Changing a nanobody against a DUF2922 protein

The target is a DUF2922 domain-containing protein from Enterococcaceae: MAKKSTMTEVLHLVFSNSSNKETVLKIANPKADLTRDRIEEVMISIIESSIFYWIEDSTVAKEAYIRRVYVDELVSIS

The starting nanobody, numbered sequentially along its chain, is: QVQLVESGGGLVQAGDSLRLSCAASGRTRSLPEVGWFRQALGKEREFVAVINWNGDDTYYTDSVKGRFTISRDNAKNTVYLQMNSLKPEDTAVYYCARVLLKFSSSVRGGRGVDYWGQGTQVTVSS

Structure prediction before any mutation:
Amino acid sequence: MAKKSTMTEVLHLVFSNSSNKETVLKIANPKADLTRDRIEEVMISIIESSIFYWIEDSTVAKEAYIRRVYVDELVSIS
Amino acid sequence: QVQLVESGGGLVQAGDSLRLSCAASGRTRSLPEVGWFRQALGKEREFVAVINWNGDDTYYTDSVKGRFTISRDNAKNTVYLQMNSLKPEDTAVYYCARVLLKFSSSVRGGRGVDYWGQGTQVTVSS
């Protein structure tokens, strides 16, 4: 395969409880049209659904961020 | 399905005290963090106070600091705002708000509120 530069994006959704214990949900390749309001709606929906065992009465959404990693392959030796 | 019901508002004179209550009713959800906001006629809604789940972390807007106290009773799913030394400037509709975002400057602007109460009127005459 020809050498390629790559970029990956992972959305990190961070939740915390009353003991400040954090839980992070990672979502690969988030949609390009993702807005702050939409992210907050998703995190609120996750807490309200109670589908995860770590969700407690004290659980709040703490932050959300996208981690972008760019890899430029400068040399490819076969 | 969470309903927030404020109570305790009324008409009082400057210097009087009032205690507002915010009770969660309906199904299932606790009050992880709760804020009080107020809206005076013709003005934007403004942050007043917030309390975390444990009750050990509170924050107040500067104009009410030392006069207002936020507290909570988790057994009753109720949050209180004790308002002392009331001033005509405190006249507003007071709203409680359930907050699912950890308290921050964004929360002071009303972000992360998933439910607002219907409000209770506080009127302070001179």

All structures and binding effects here are predicted by computation, and none is measured.

What is the predicted effect on binding of L101S, S106P and Y115L in the nanobody's CDR3? Negative. Neither this mutant nor the starting design has a reliable position on the target, so contacts cannot explain the loss. The starting design remains the template, the best design so far, on which each mutant is built.

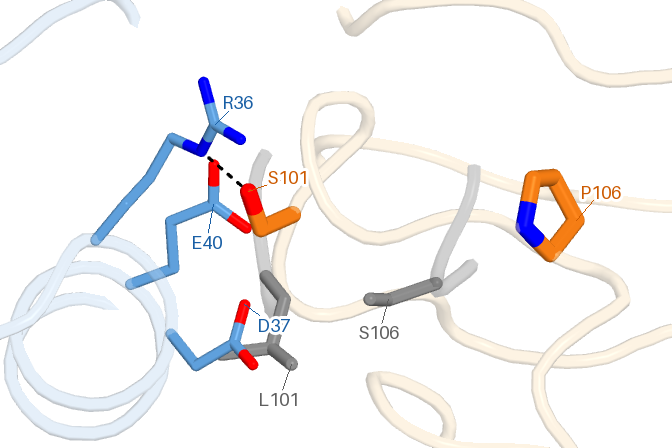
L101S and S106P near target R36, D37 and E40, with the old binder overlaid on the new pose, old side chains gray, new ones orange and target residues blue. Here and below, any dashes link polar atoms that lie close in one sampled model; the text follows the consensus of the predictions, so the two can differ.

Is predicted binding better after R111S, G112K and D114E in CDR3, or not? No, it's worse. The mutant moves a positive charge one place along and lengthens an acid, but the binding mode stays uncertain and offers no explanation.

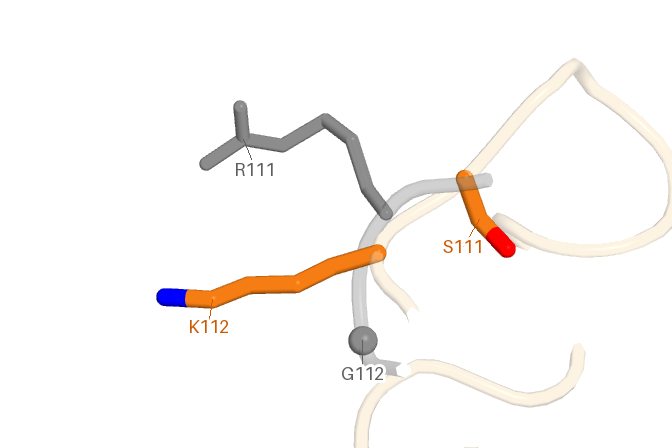
R111S and G112K, overlaid, with no target residue near enough to draw.

Are R111D and Y115F, both in CDR3, neutral as far as binding goes? No, they are predicted to be detrimental. One reverses a charge and the other removes a hydroxyl, again with no trustworthy interface to interpret.

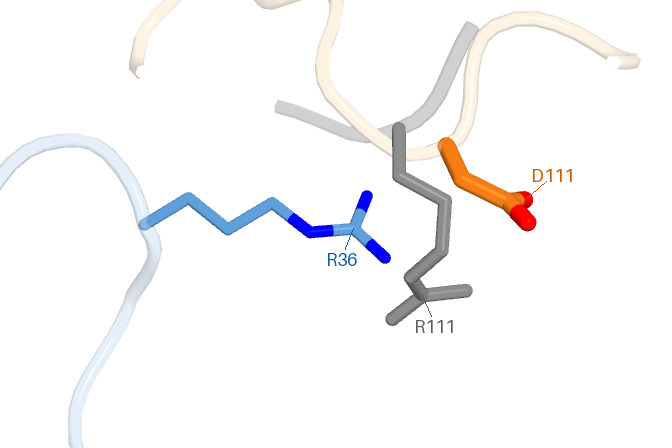
R111D, overlaid, near target R36.

What do E33Q in CDR1 and W53T in CDR2 do to predicted binding? They improve it greatly, and the nanobody now has a well-defined position. Q33 rests against target V60, and T53 against target S18 and S58. Shedding a charge may suit a target this rich in acids, and threonine may fit where tryptophan is too bulky, though this mutant cannot separate the two. It becomes the template.

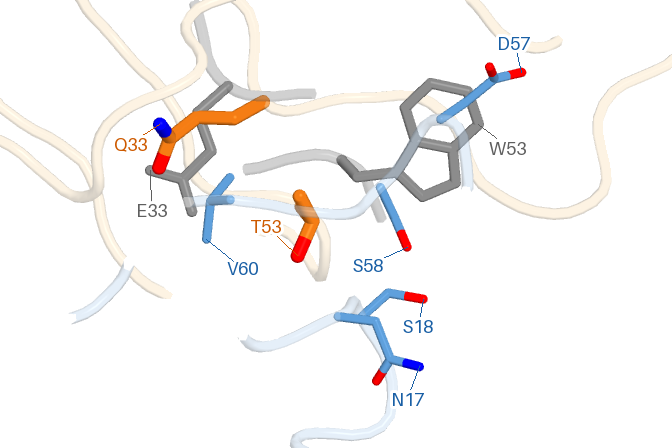
W53T and E33Q among target N17, S18, D57, S58 and V60.

Is binding better after L31V and Q33H in CDR1 with T53P in CDR2? No, it is predicted to be far worse, and the binding mode becomes uncertain. In the template, L31 only grazes target S58, while Q33 and T53 make the contacts just described. Rigid rings may fit those two spots poorly, but any of the three changes could be responsible.

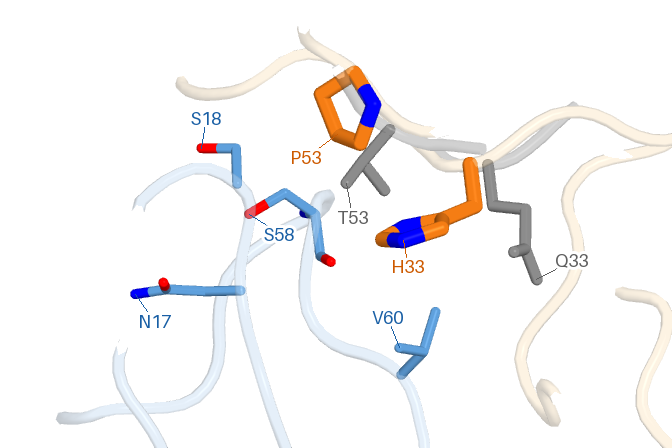
T53P and Q33H near target N17, S18, S58 and V60.

Is P32S in CDR1, with R98L and L100I in CDR3, a neutral set of changes? No, the predicted loss is large, and the position is again unreliable. In the template, P32 brushes target D57 and S58, and R98 lies against D57 and hydrogen-bonds to the backbone of target E56 and D57. L100 sits against target I47 and E48 and pairs its backbone with target A61. Leucine cannot supply arginine's side-chain hydrogen bonds, which is one plausible cause.

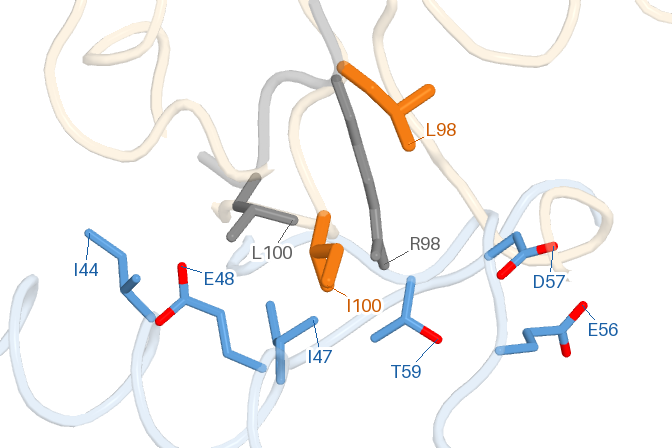
L100I and R98L overlaid on the template's pose, near target I44, I47, E48, E56, D57 and T59.

What is the predicted effect of L101M in CDR3? Neutral. Methionine lies against E40 and I44 on the target's helix just as leucine does, so either aliphatic side chain seems to serve. The template keeps leucine.

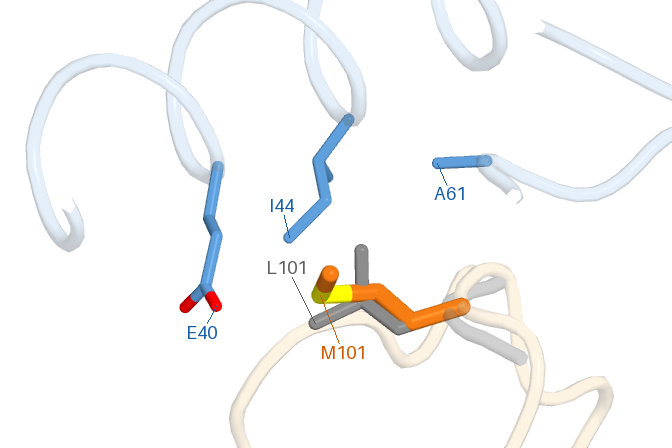
L101M beside target E40, I44 and A61.

Is predicted binding better after R98Y and L101Y in CDR3, or not? No, it's much worse, with no dependable placement. The mutant gives up the arginine that holds the target's E56–D57 backbone and puts a broad ring where leucine meets target E40 and I44. Both mutants lacking R98 fare badly, which suggests it matters, though neither changes it alone.

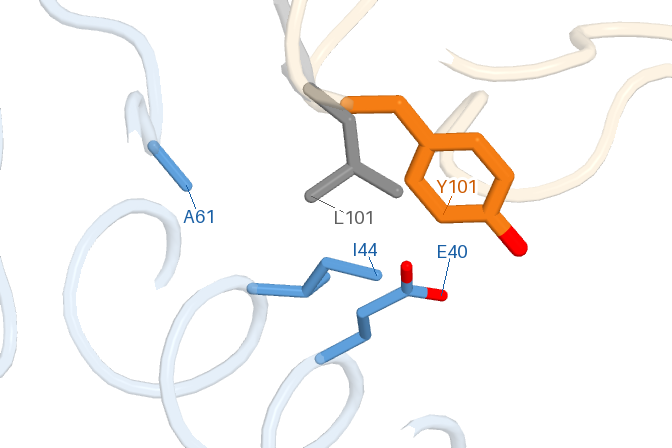
L101Y overlaid on the template's pose, near target E40, I44 and A61.

Is L101M with D114S, also in CDR3, neutral for binding? No, the pair is predicted to be beneficial. M101 keeps the contacts with target E40 and I44. D114 sits close to the like charge of target E48, whereas S114 hydrogen-bonds to it. Since L101M alone is neutral, the gain probably comes from trading repulsion for a hydrogen bond. Both changes enter the template.

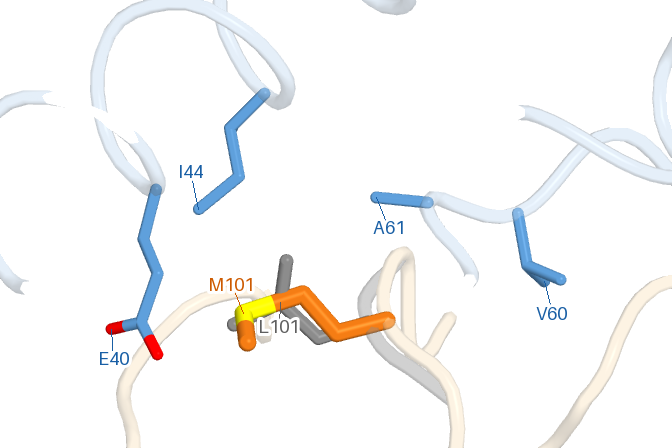
L101M beside target E40, I44, V60 and A61.

What is the effect of S106N and Y115M in CDR3 on predicted binding? Negative. S106 hydrogen-bonds to target R36 and E40, and Y115 lightly touches target E48, while neither replacement keeps a lasting contact. The short serine may place its hydroxyl where the longer asparagine cannot offer a substitute.

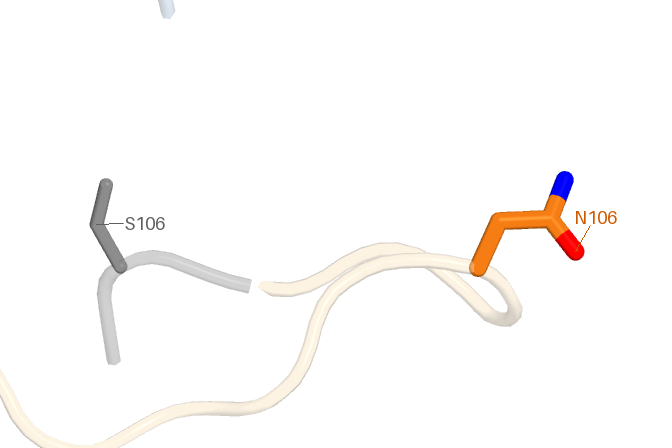
S106N, overlaid, with no target residue near enough to draw.

Is binding better after Q33E, a return to the original CDR1 residue? No, it is predicted to be far worse. Glutamate still lies against target V60, and the nanobody's K102 gains contact there, but T28 loses its hydrogen bond to target D57 and R111 loses its packing against target D37 and E40. The two side chains are nearly the same shape, so charge is the likely problem, beside a hydrophobic valine and an acidic loop. This also supports a real part for E33Q in the earlier gain.

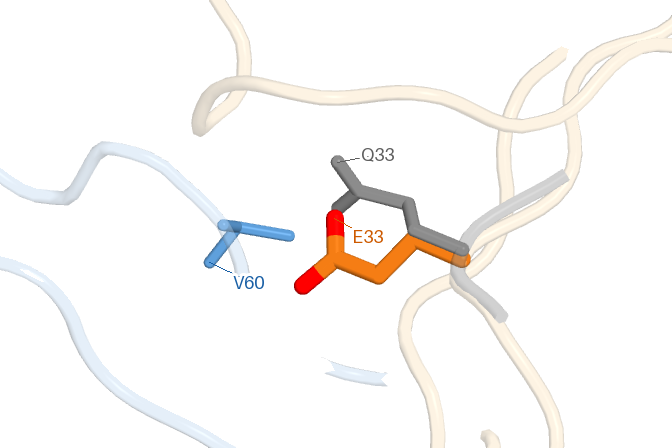
Q33E beside target V60.

Are S30T in CDR1 and L100F and S104D in CDR3 neutral together? Yes, predicted binding is about the same. F100 keeps leucine's contacts and backbone bond and also reaches target I44, while K102 picks up target V60. Against that, M101 leaves target I44, S106 loses its bond to target E40, and R111 no longer lies against target D37. Position 30 touches the target only lightly either way, and 104 makes no lasting contact. The gains and losses may cancel, and the template stays.

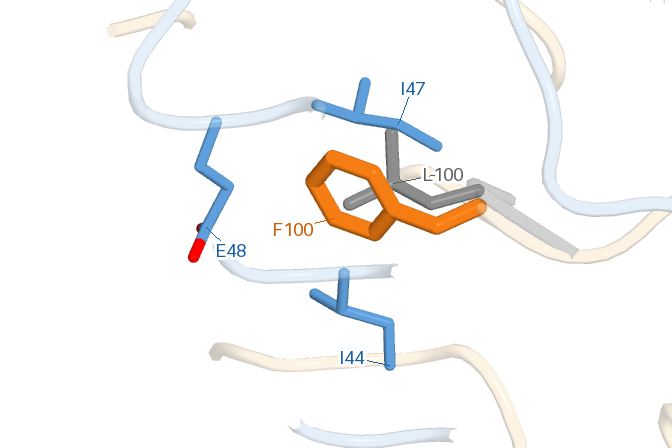
L100F against target I44, I47 and E48.

What does G112L in CDR3 do to predicted binding? It weakens it. Leucine presses against target I44, which glycine only grazes, and R98 and K102 gain contacts with the target's T59 backbone and V60, respectively. Yet S106 loses its hydrogen bond to target E40. The loop may need glycine's small size or flexibility more than another hydrophobic contact.

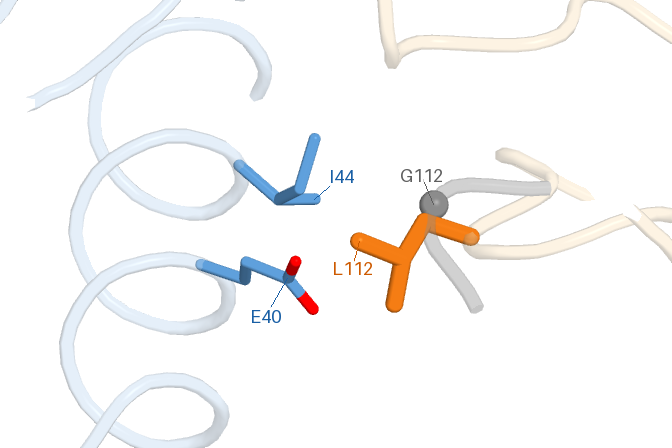
G112L near target E40 and I44.

Is predicted binding better after K102Y and S114T in CDR3, or not? No, it's worse. K102 lies along target K62 and shares a backbone hydrogen bond with target A61, whereas Y102 merely brushes A61. T114 touches target E48 without serine's hydrogen bond. R98 gains a bond to the target's T59 backbone, but R111 loses packing against target E40. Either lost hydrogen bond could contribute to the decline.

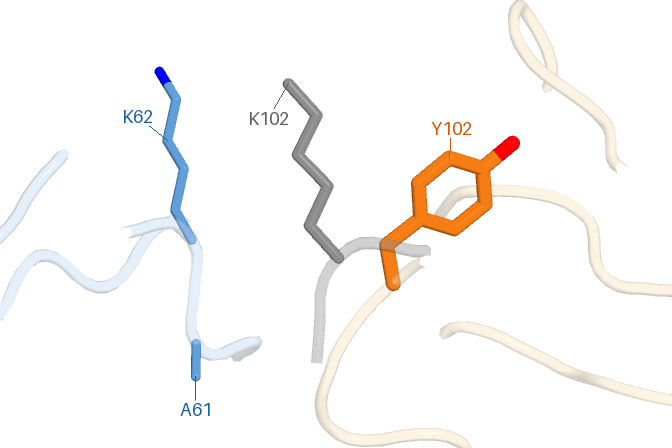
K102Y near target A61 and K62.

Is K102Y neutral when paired with R111G in CDR3? No, this pair is predicted to be detrimental. Here Y102 keeps the backbone bond to target A61 and lies against target V60 and K62. But R111's salt bridges to target D37, E40 and E41 give way to a glycine that just grazes target I44, and the hydrogen bonds from T28 and S106 disappear. Removing a positive charge from that acidic patch is the likelier cause, though it is not isolated.

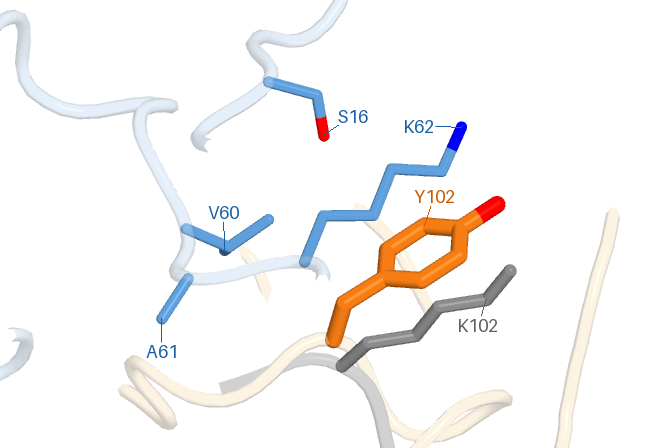
K102Y among target S16, V60, A61 and K62.

What is the predicted effect of G109R in CDR3? Positive. Glycine makes no lasting contact, and arginine only brushes target D37. Elsewhere, S30 gains a hydrogen bond to target S58, and R111 gains one to the target's D37 backbone while losing packing against E40. With so little direct contact, the benefit may come from added positive charge near the acidic helix or from a shift in the loop. R109 joins the template.

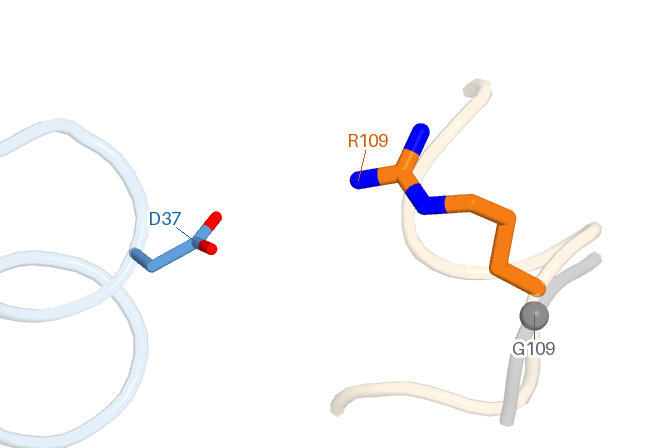
G109R near target D37.

Is binding better after S106D and G112A in CDR3? No, it is predicted to be worse. D106 loses serine's hydrogen bond to target E40, a fellow acid, and only skims target R36. A112 grazes target I44 much as glycine does. The nanobody's R109 also comes near the like charge of target R36, and R111 loses its bond to the target's D37 backbone, suggesting that the loop settles less well.

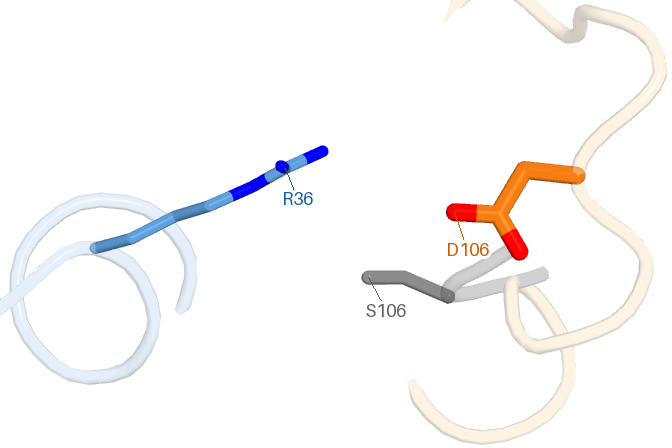
S106D, overlaid, near target R36.

Are N54R and D56A in CDR2, with K102E in CDR3, neutral for binding? No, they are predicted to be beneficial. R54 rests against target S18 and N20, which asparagine hardly reaches, and the nanobody's position 56 has no lasting contact either way. E102 keeps the backbone bond to target A61 and the contact with K62, adds target V60 and hydrogen-bonds to target S16. An acid plausibly suits K62 better than another lysine does.

Nearby, T53 trades packing against target S18 and S58 for contact with N17 and a bond to the S58 backbone. P32 settles against target D57, and R98 loses its bond to the target's E56 backbone. No single change can take the credit, and all three enter the template.

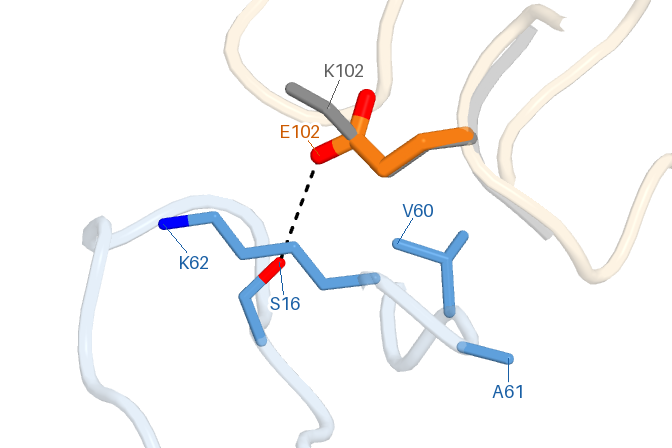
K102E among target S16, V60, A61 and K62.

What is the effect of S30F in CDR1 and S106V in CDR3 on predicted binding? Strongly negative. S30 hydrogen-bonds to target E56 and S58, but phenylalanine only skims that loop and target S18. V106 loses the bond to target E40. A few packing contacts appear elsewhere, while P32 and T53 lose those they have just gained. Both changes swap a bonded hydroxyl for a nonpolar group, which probably suits these polar sites poorly.

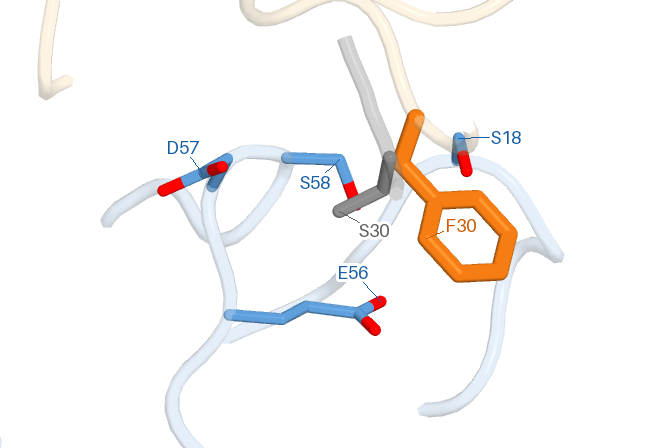
S30F near target S18, E56, D57 and S58.

Which design is best overall? The last template, with E33Q, W53T, N54R, D56A, L101M, K102E, G109R and D114S. It has a confidently modelled interface and is predicted to bind far better than the start: QVQLVESGGGLVQAGDSLRLSCAASGRTRSLPQVGWFRQALGKEREFVAVINTRGADTYYTDSVKGRFTISRDNAKNTVYLQMNSLKPEDTAVYYCARVLMEFSSSVRRGRGVSYWGQGTQVTVSS

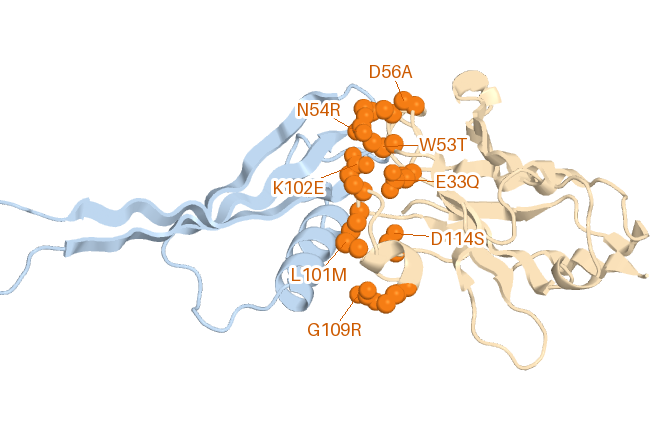
The final complex, with the target pale blue, the nanobody pale orange and side chains that differ from the start as orange spheres.

What does this target want from a binder? Along its acidic helix, the predictions favor positive charge at nanobody positions 109 and 111, near target D37 and E40, and small serines at 106 and 114, facing target E40 and E48. They favor hydrophobic side chains at 100 and 101 against target I44 and I47, with glycine left at 112. The backbones of 100 and 102 pair with target A61, and the best design has glutamate at 102 beside target S16 and K62.

Around the target's E56–V60 stretch, the predictions favor the hydrogen bonds of nanobody T28, S30 and R98, an uncharged glutamine at 33 and a compact threonine at 53, with R54 reaching target S18 and N20. They disfavor an acid at 33 or 114 and leucine at 112. Mutants that replace R98, R111 or S106 also fare worse, although each carries other changes too.